# Shaping a minibinder interface on GDP-mannose dehydrogenase

The target is GDP-mannose dehydrogenase from the TACK group, possibly a single domain of it: MKTVVVIGLGEVGKPLYELLRASNVFSVYGYDVRGEVSPYRFEELPRGPDYLHIAYPYSEHFIESTLRYVEVLKPRRVVIHSTVVPGTTRAIYERAKLPVAYSPVRGKHPNLRRHMVF

The starting design is a 93-residue minibinder: MKIRRIDIEGGSAEIAVTELSDGRVLLSALFYNDDGDIVAVAQFKKLKKDLGLSDDTTDDELIDFWEDNYIDPYIERVLNGDPDAEDDFFDRN

This is the structural model for those sequences.
């Protein structure tokens, strides 16, 4: 049974976390820095998960925060769901030295255009 | 959130629809194979009107729409070995 950790349980991450749990084929953990929405404390998260899903909002600290989670959790693969600026995924990949995939939330609605267009 | 499981040759999809607080919907899918490998994740934020749907479309109607107009066509193309299926599904939505 593969282990999956989802970091960031907001609008994107919470549905992803729930989908993964509903499958019943994964050992699923979720974490959010907002303690009131986090089902696990950080220290309860498994180390060496097969998948680390990043779904917290982009910020100037995004790369540093993601690399810190990677350093501590030592996942086998990373999937970035957050919409990020060009070069972000590459920067994380080059420093983490493990597989990193980019799977952002997509939409064609005009009020999302600046954050969702590639 | 309304979730539906779809059996596929060699794997599964779990699809979901979620109404967002700003009036949009989140159309999502988790694809995994029988070995427990995550193959793909889709998450599309849309307005119901941009999908040709009325604002009073229910979650039951919305998940049928998601399956019938996006998920089933994608699965069929993948099973038929269409090399453009993934790009069309993920890059056009």
């Amino acid at each position: 049974m593969k282990t999956v950790v989802v970091i960031g349980l907001g609008e994107v991450g919470k549905p992803l976390y729930e989908l993964l749990r509903a499958s019943n084929v994964f050992s699923v953990y979720g974490y959010d820095v907002r303690g009131e929405v986090s089902p696990y404390r950080f220290e309860e998260l498994p180390r060496g998960p097969d998948y680390l899903h990043i779904a917290y909002p982009y910020s100037e600290h995004f790369i540093e925060s993601t690399l810190r989670y990677v350093e501590v959790l030592k996942p086998r693969r990373v999937v970035i769901h957050s919409t990020v600026v060009p070069g972000t995924t590459r920067a994380i990949y080059e420093r983490a030295k493990l597989p990193v995939a980019y799977s952002p939330v997509r939409g064609k609605h005009p009020n999302l255009r600046r954050h969702m267009v590639f | 959130m309304k979730i539906r499981r779809i059996d596929i040759e060699g794997g599964s999809a779990e699809i979901a629809v979620t109404e967002l607080s700003d009036g949009r919907v989140l159309l999502s899918a988790l694809f995994y194979n029988d070995d427990g490998d995550i193959v793909a994740v889709a998450q599309f934020k849309k307005l119901k009107k941009d999908l040709g749907l009325s604002d009073d479309t229910t979650d039951d109607e919305l998940i049928d729409f998601w399956e019938d107009n996006y998920i089933d066509p994608y699965i069929e193309r993948v099973l038929n070995g269409d090399p453009d299926a993934e790009d069309d599904f993920f890059d056009r939505n």

All structures and binding effects described here are computed, and none has been measured.

The site combines a helix bearing Pro15, Leu16, Glu18, Leu19 and Leu20, strand residues including Phe26, Tyr51 and His81, and a loop through Ser103 to Arg106. In the starting model, the binder lays its sheet against the helix and runs its fourth strand along the loop. Each step alters the parent, meaning the best design so far, and is compared with it. Substituted residues always belong to the binder.

## The sheet facing the target helix

Once methionine is put in place of Ile15, on the second strand, the predicted interaction with the target is severely undermined. Either side chain only grazes target Leu19, so the local contacts do not explain the result. The binder shifts, however, and its Ile38 stops packing on target Tyr51 while its Gln43 loses a hydrogen bond to target His81.

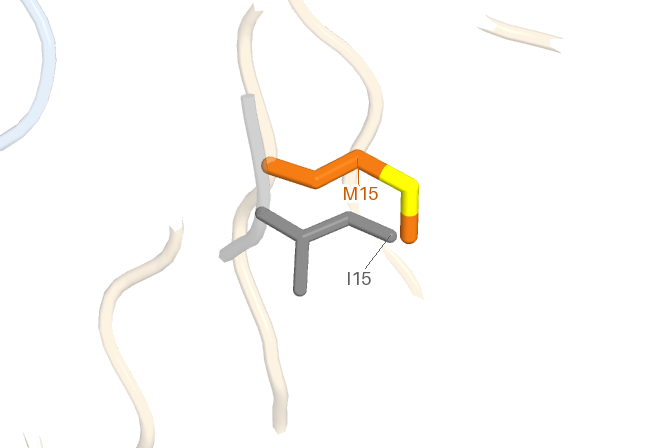
Methionine (orange) in place of Ile15 (gray), with no target residue, otherwise shown in blue, near enough to be drawn. Here and below, any dashes link polar atoms that lie close in one sampled model; only those that persist from model to model count as bonds in the text.

With tyrosine in place of Thr18, threonine in place of Ser28, phenylalanine in place of Gln43 and threonine in place of Asp50, the modelled grip loosens sharply. In the parent, Thr18 and Ser28 skim the target helix, Asp50 makes no steady contact, and Gln43 hydrogen-bonds to target His81. Phenylalanine cannot reproduce that bond, but the variant cannot be placed reliably and no single change can be blamed.

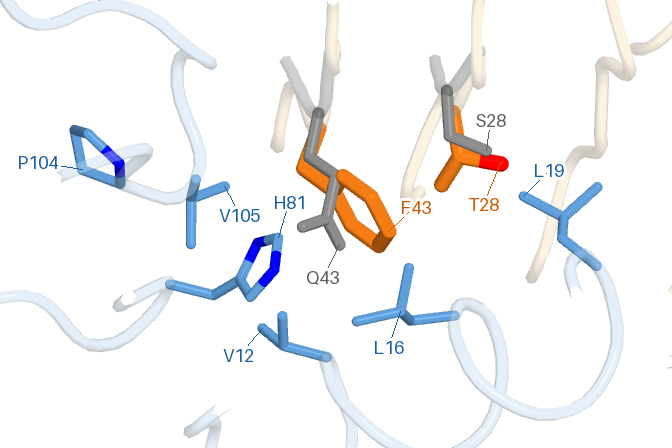
Phenylalanine in place of Gln43 and threonine in place of Ser28, with target Val12, Leu16, Leu19, His81, Pro104 and Val105.

Arginine in place of Thr18 makes for a worse predicted binder. The threonine, on the second strand, hardly reaches target Pro15, whereas arginine forms a salt bridge with target Glu18. The binder moves, losing packing on target Leu19 and Glu11 and a backbone hydrogen bond from its Phe90 to target Arg106. The new charge pair apparently does not repay those losses.

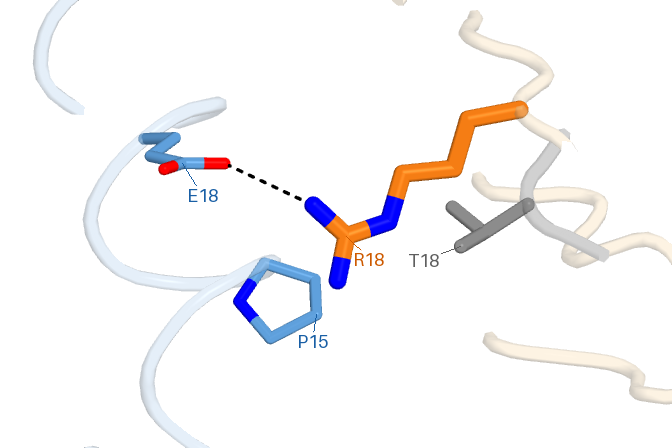
Arginine in place of Thr18, beside target Pro15 and Glu18.

With aspartate in place of Leu20, the computed grip is far looser than before. This second-strand leucine rests against target Glu11, and the variant finds no dependable binding position. Aspartate probably both removes the packing and sets one negative charge against another.

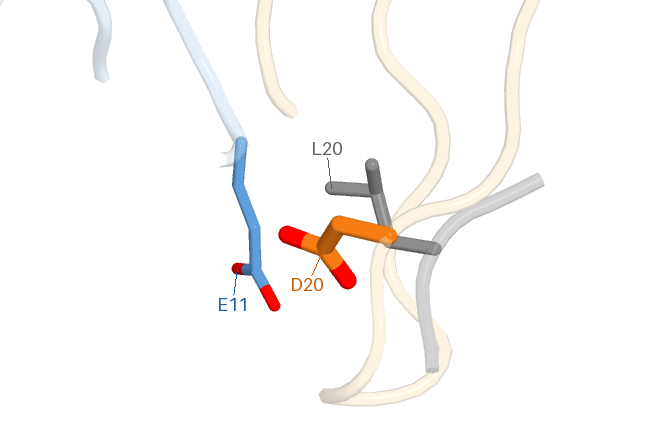
Aspartate in place of binder Leu20, beside target Glu11.

## The fourth strand and its surroundings

Phenylalanine in place of Ile15, isoleucine in place of Leu26, valine in place of Ile38 and alanine in place of Val41 should, in silico, greatly lower affinity. In the parent, Ile15 grazes the target helix, Leu26 meets target Pro15, Ile38 lies on target Phe26 and Tyr51, and Val41 covers target Leu16 and His81. No trustworthy complex emerges. Shortening the latter two side chains may leave gaps, although the changes are not tested separately.

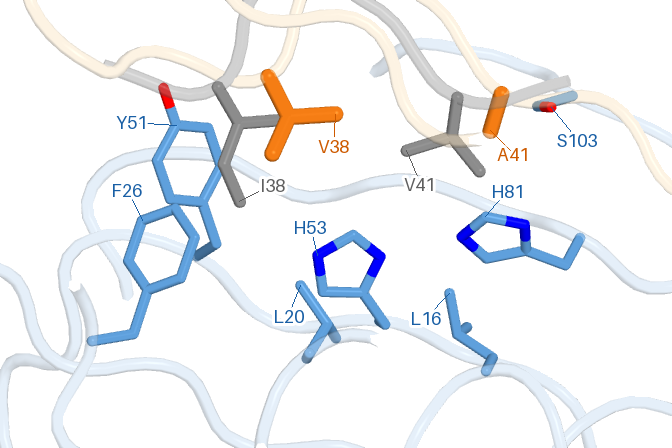
Valine in place of Ile38 and alanine in place of Val41, among target residues including Leu16, Phe26, Tyr51 and His81.

Once methionine stands in place of Gln43, the predicted interaction is undermined. This fourth-strand glutamine hydrogen-bonds to target His81, packs against target Val105 and pairs its backbone with target Arg106. Methionine instead contacts target Val12 and Leu16, while binder Tyr32 comes away from target Ser23 and Val25. The added hydrophobic contact seems a poor exchange for these combined losses.

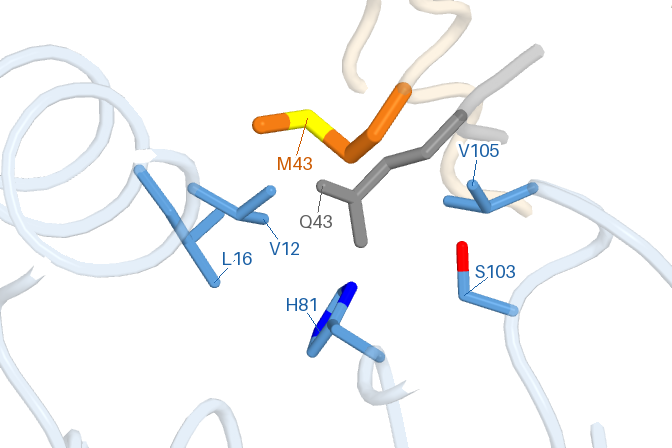
Methionine in place of Gln43, with target Val12, Leu16, His81, Ser103 and Val105.

With leucine in place of Ala40, the modelled grip tightens, and this variant becomes the parent. Neither residue at this fourth-strand position touches the target steadily, so the effect is presumably indirect, perhaps through the binder's own packing. Binder Phe44 gains contact with target Pro104, while binder Ala16 loses its packing on target Leu19. The hydrogen bonds from Gln43 to target His81 and from the Phe90 backbone to target Arg106 also disappear, suggesting that neither is essential.

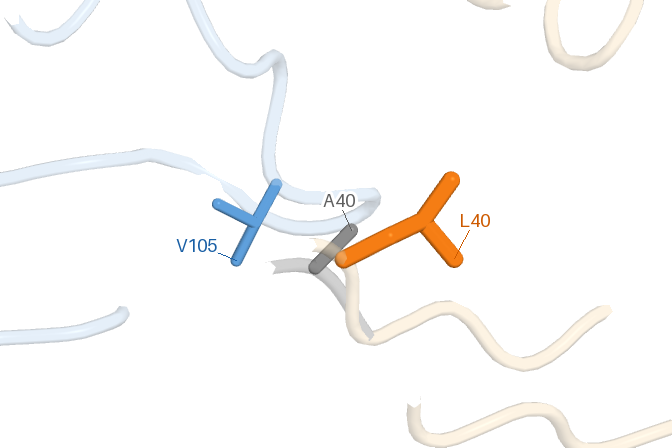
Leucine in place of Ala40 near target Val105, with the old binder laid onto the new pose.

## The third strand and the flanking contacts

Alanine in place of Gly10, tyrosine in place of Leu30, methionine in place of Phe44 and glutamate in place of Phe90 make for a much worse predicted binder. In the parent, Gly10 has no steady contact, third-strand Leu30 sits on target Leu19 and Leu20, and both phenylalanines meet target Pro104. The variant's placement is uncertain. Tyrosine may be too bulky and polar for the leucine patch, but the other changes could matter as much.

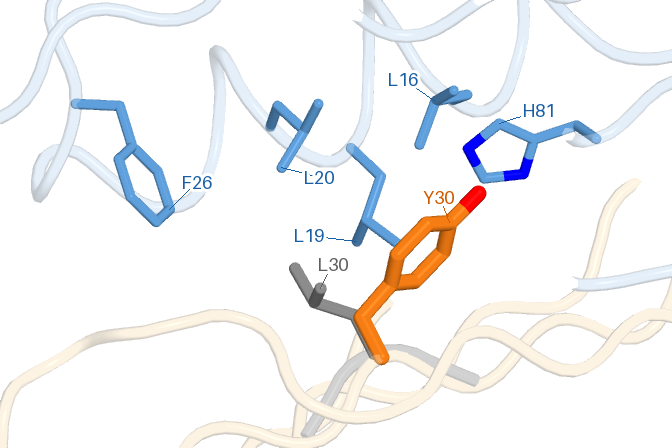
Tyrosine in place of Leu30, with target Leu16, Leu19, Leu20, Phe26 and His81.

With methionine in place of Ile8, glutamine in place of Leu30, proline in place of Lys45 and lysine in place of Phe90, the expected grip is much looser than before. Besides the contacts of Leu30 and Phe90, the parent has Ile8 against target Phe118 and Lys45 in a salt bridge with target Glu11. The variant has no convincing docked arrangement. A polar group on the leucine patch, proline in a strand and lysine near target Arg106 are all plausible causes.

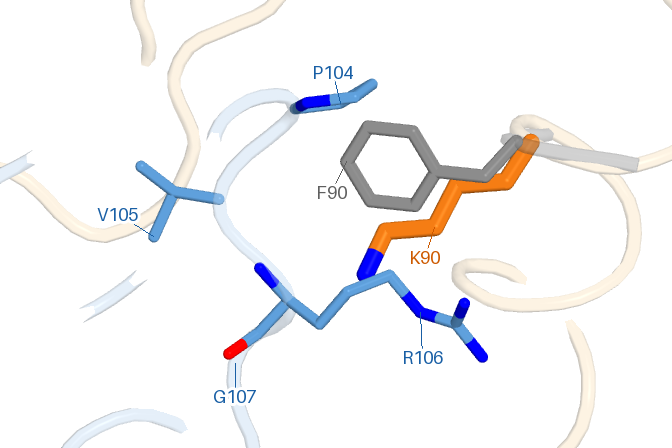
Lysine in place of Phe90 near target Pro104 to Gly107, with the variant laid onto the parent's pose.

Glutamine in place of Leu26, arginine in place of Leu30, isoleucine in place of Leu40 and phenylalanine in place of Val78 should lower computed affinity steeply. Leu40 has no steady partner on the target, and Val78, on the first helix, only brushes target Met116. Leu26 and Leu30 cover the hydrophobic face of the target helix, so making them polar or charged is a likely cause, though there is no reliable model of the complex to confirm it.

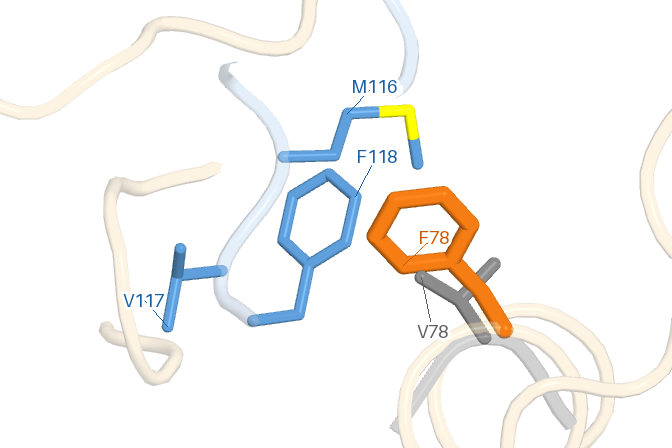
Phenylalanine in place of Val78 near target Met116, Val117 and Phe118, with the variant laid onto the parent's pose.

Once the binder has glutamine in place of Glu9, leucine in place of Asn33, valine in place of Lys45 and isoleucine in place of Val78, the predicted interaction is roughly preserved, and the parent is kept. Of the replaced residues, only Lys45 makes substantial contact, and valine gives up its salt bridge with target Glu11. As the binder shifts, its Asp22 moves away from that like-charged glutamate and its Gln43 regains backbone pairing with target Arg106. These effects may cancel.

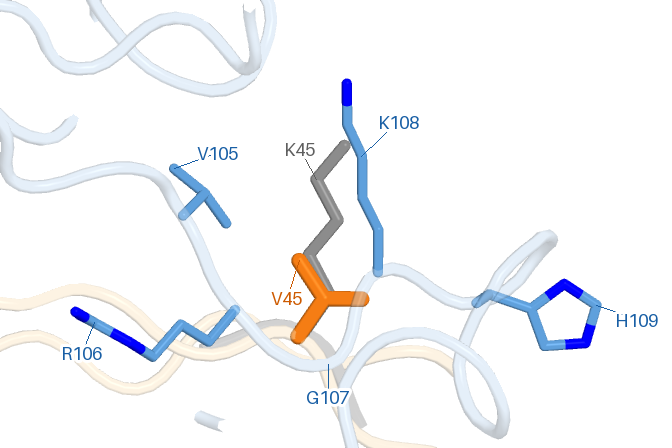
Valine in place of Lys45 beside target Val105 to His109, with the old binder laid onto the new pose.

## The second strand and the target loops

With asparagine in place of Glu14, leucine in place of Ala16, leucine in place of Val39 and aspartate in place of Glu76, the modelled grip tightens, and all four changes pass into the parent. Glu14 hydrogen-bonds to the backbone of target Ser23, whereas Asn14 bonds to that of target Leu19 and packs against target Leu19 and Ala22. Binder Leu16 spans target Pro15 and Leu19, where alanine scarcely reaches the helix.

Leu39 touches target Phe118 less than valine does, and position 76 has no steady contact. The binder also resettles so that its Ser21 hydrogen-bonds to target Glu11. Fuller coverage of the helix is a reasonable explanation, but no change is isolated.

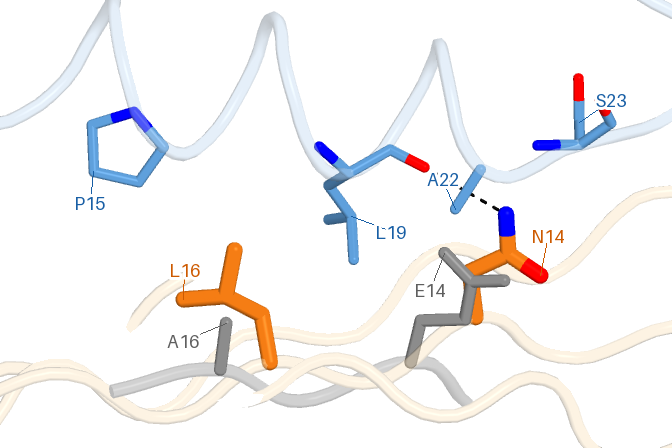
Asparagine in place of Glu14 and leucine in place of Ala16, with target Pro15, Leu19, Ala22 and Ser23.

Leucine in place of Phe90 makes for an essentially unchanged binder in the prediction and is not retained. In this parent the phenylalanine, on the second helix, only skims target Arg113. Leucine packs against target Arg106, a contact that seems to add little.

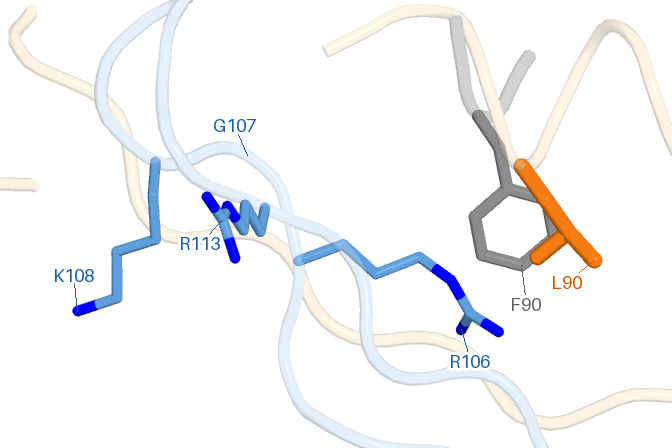
Leucine in place of Phe90, with target Arg106, Gly107, Lys108 and Arg113.

With leucine in place of Phe44, the computed grip is looser than before. Both side chains rest on target Arg106 from the fourth strand, and binder Lys46 even gains contact with target Gly107. The difference may lie in the kind of contact, since an aromatic face can interact with arginine's charged group in a way that leucine cannot.

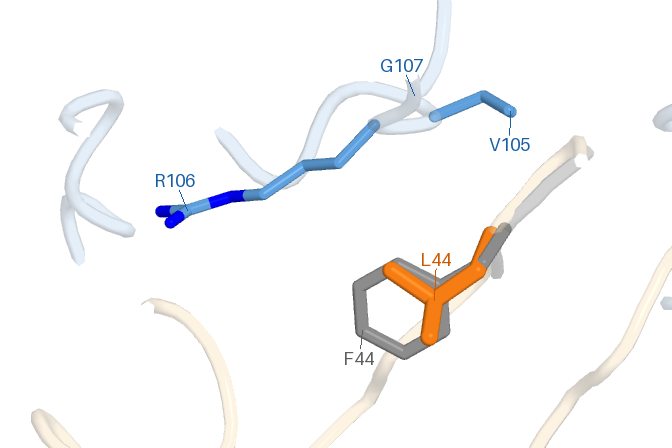
Leucine in place of Phe44, with target Val105, Arg106 and Gly107.

In silico, glutamine in place of Ser21 should leave affinity about the same, so serine stays. This loop position loses its hydrogen bonds to target Glu11, and binder Asp22 again approaches that like charge. Salt bridges from binder Lys45 to target Glu11 and from binder Asp50 to target Lys108 may compensate.

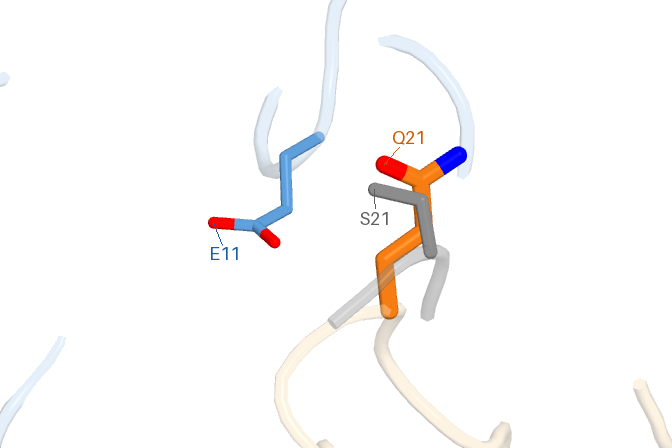
Glutamine in place of Ser21, beside target Glu11.

Once the binder carries valine in place of Ile15, leucine in place of Asp37, tyrosine in place of Phe90 and histidine in place of Asn93, the predicted interaction is badly undermined. Positions 15 and 93 make little contact before or after, and Tyr90 gains packing on target Pro104 and Val105. However, the loop salt bridge from Asp37 to target Lys2 is gone, and the displaced binder loses Asn14's packing on the target helix. Either loss could contribute.

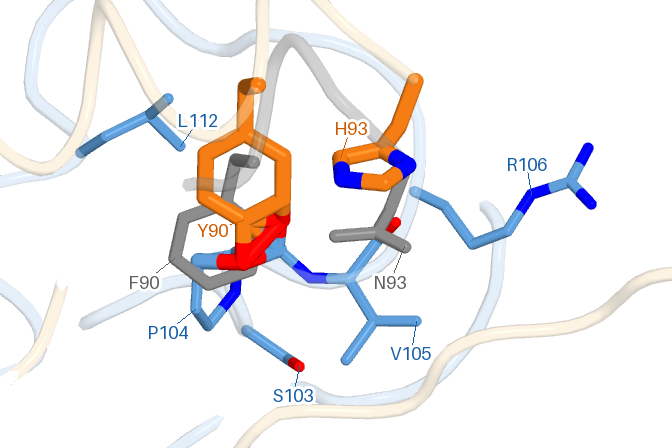
Tyrosine in place of Phe90 and histidine in place of Asn93 near target Ser103 to Arg106 and Leu112, with the old binder laid onto the new pose.

With asparagine in place of Leu16, glutamate in place of Ser21, lysine in place of Ala29 and glycine in place of Glu86, the modelled grip loosens greatly. Asn16 still meets target Leu19 but trades packing on target Pro15 for a hydrogen bond to its backbone. Glu21 does not hold target Glu11, and positions 29 and 86 make little or no contact. The binder shifts and Asn14 again loses its packing, so poorer coverage of the helix may be responsible, though no change can be singled out.

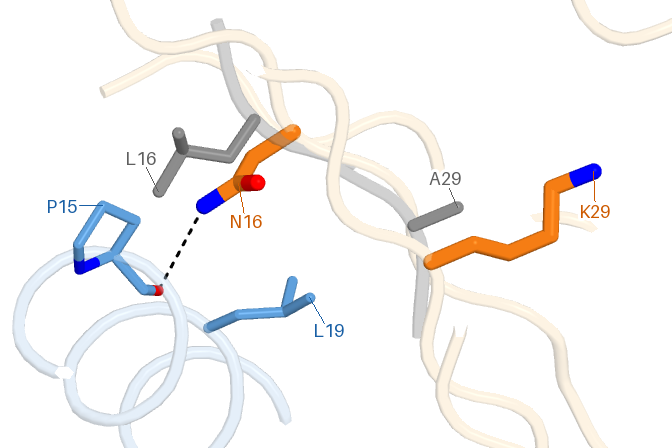
Asparagine in place of binder Leu16 and lysine in place of Ala29, with target Pro15 and Leu19.

## The interface as a whole

The best design overall has this sequence: MKIRRIDIEGGSANILVTELSDGRVLLSALFYNDDGDILLVAQFKKLKKDLGLSDDTTDDELIDFWEDNYIDPYIDRVLNGDPDAEDDFFDRN

It carries Asn14, Leu16, Leu39, Leu40 and Asp76, and is predicted to bind far better than the starting design, through a confidently modelled interface.

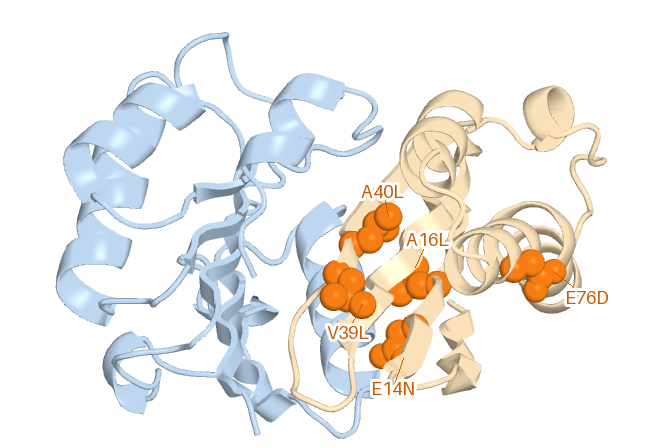
The final complex, with the target pale blue, the binder pale orange and side chains that differ from the start as orange spheres.

The predictions favor hydrophobic cover for target Pro15, Leu19 and Leu20, supplied by binder leucines 16, 26 and 30, with the short amide of Asn14 bonding to the helix backbone. Binder Leu20 rests on target Glu11, while binder Tyr32 and Ile38 cover the region around target Phe26. Along the fourth strand, the favored design has Val41 and Gln43 making backbone hydrogen bonds to the target loop, an aromatic residue at 44 against target Arg106, and leucine at 40, which seems to act indirectly. Binder Asp37 and Asp87 pair with target Lys2 and Arg113, respectively, whereas positions 21 and 90 tolerate some variation.

Single changes argue against methionine at binder position 15 or 43, arginine at 18, aspartate at 20 and leucine at 44. Combined changes suggest, less firmly, avoiding polar residues at 16, 26 and 30 and smaller ones at 38 and 41. Overall, the predictions favor keeping the sheet closely packed on the target helix over adding a contact that disturbs this fit.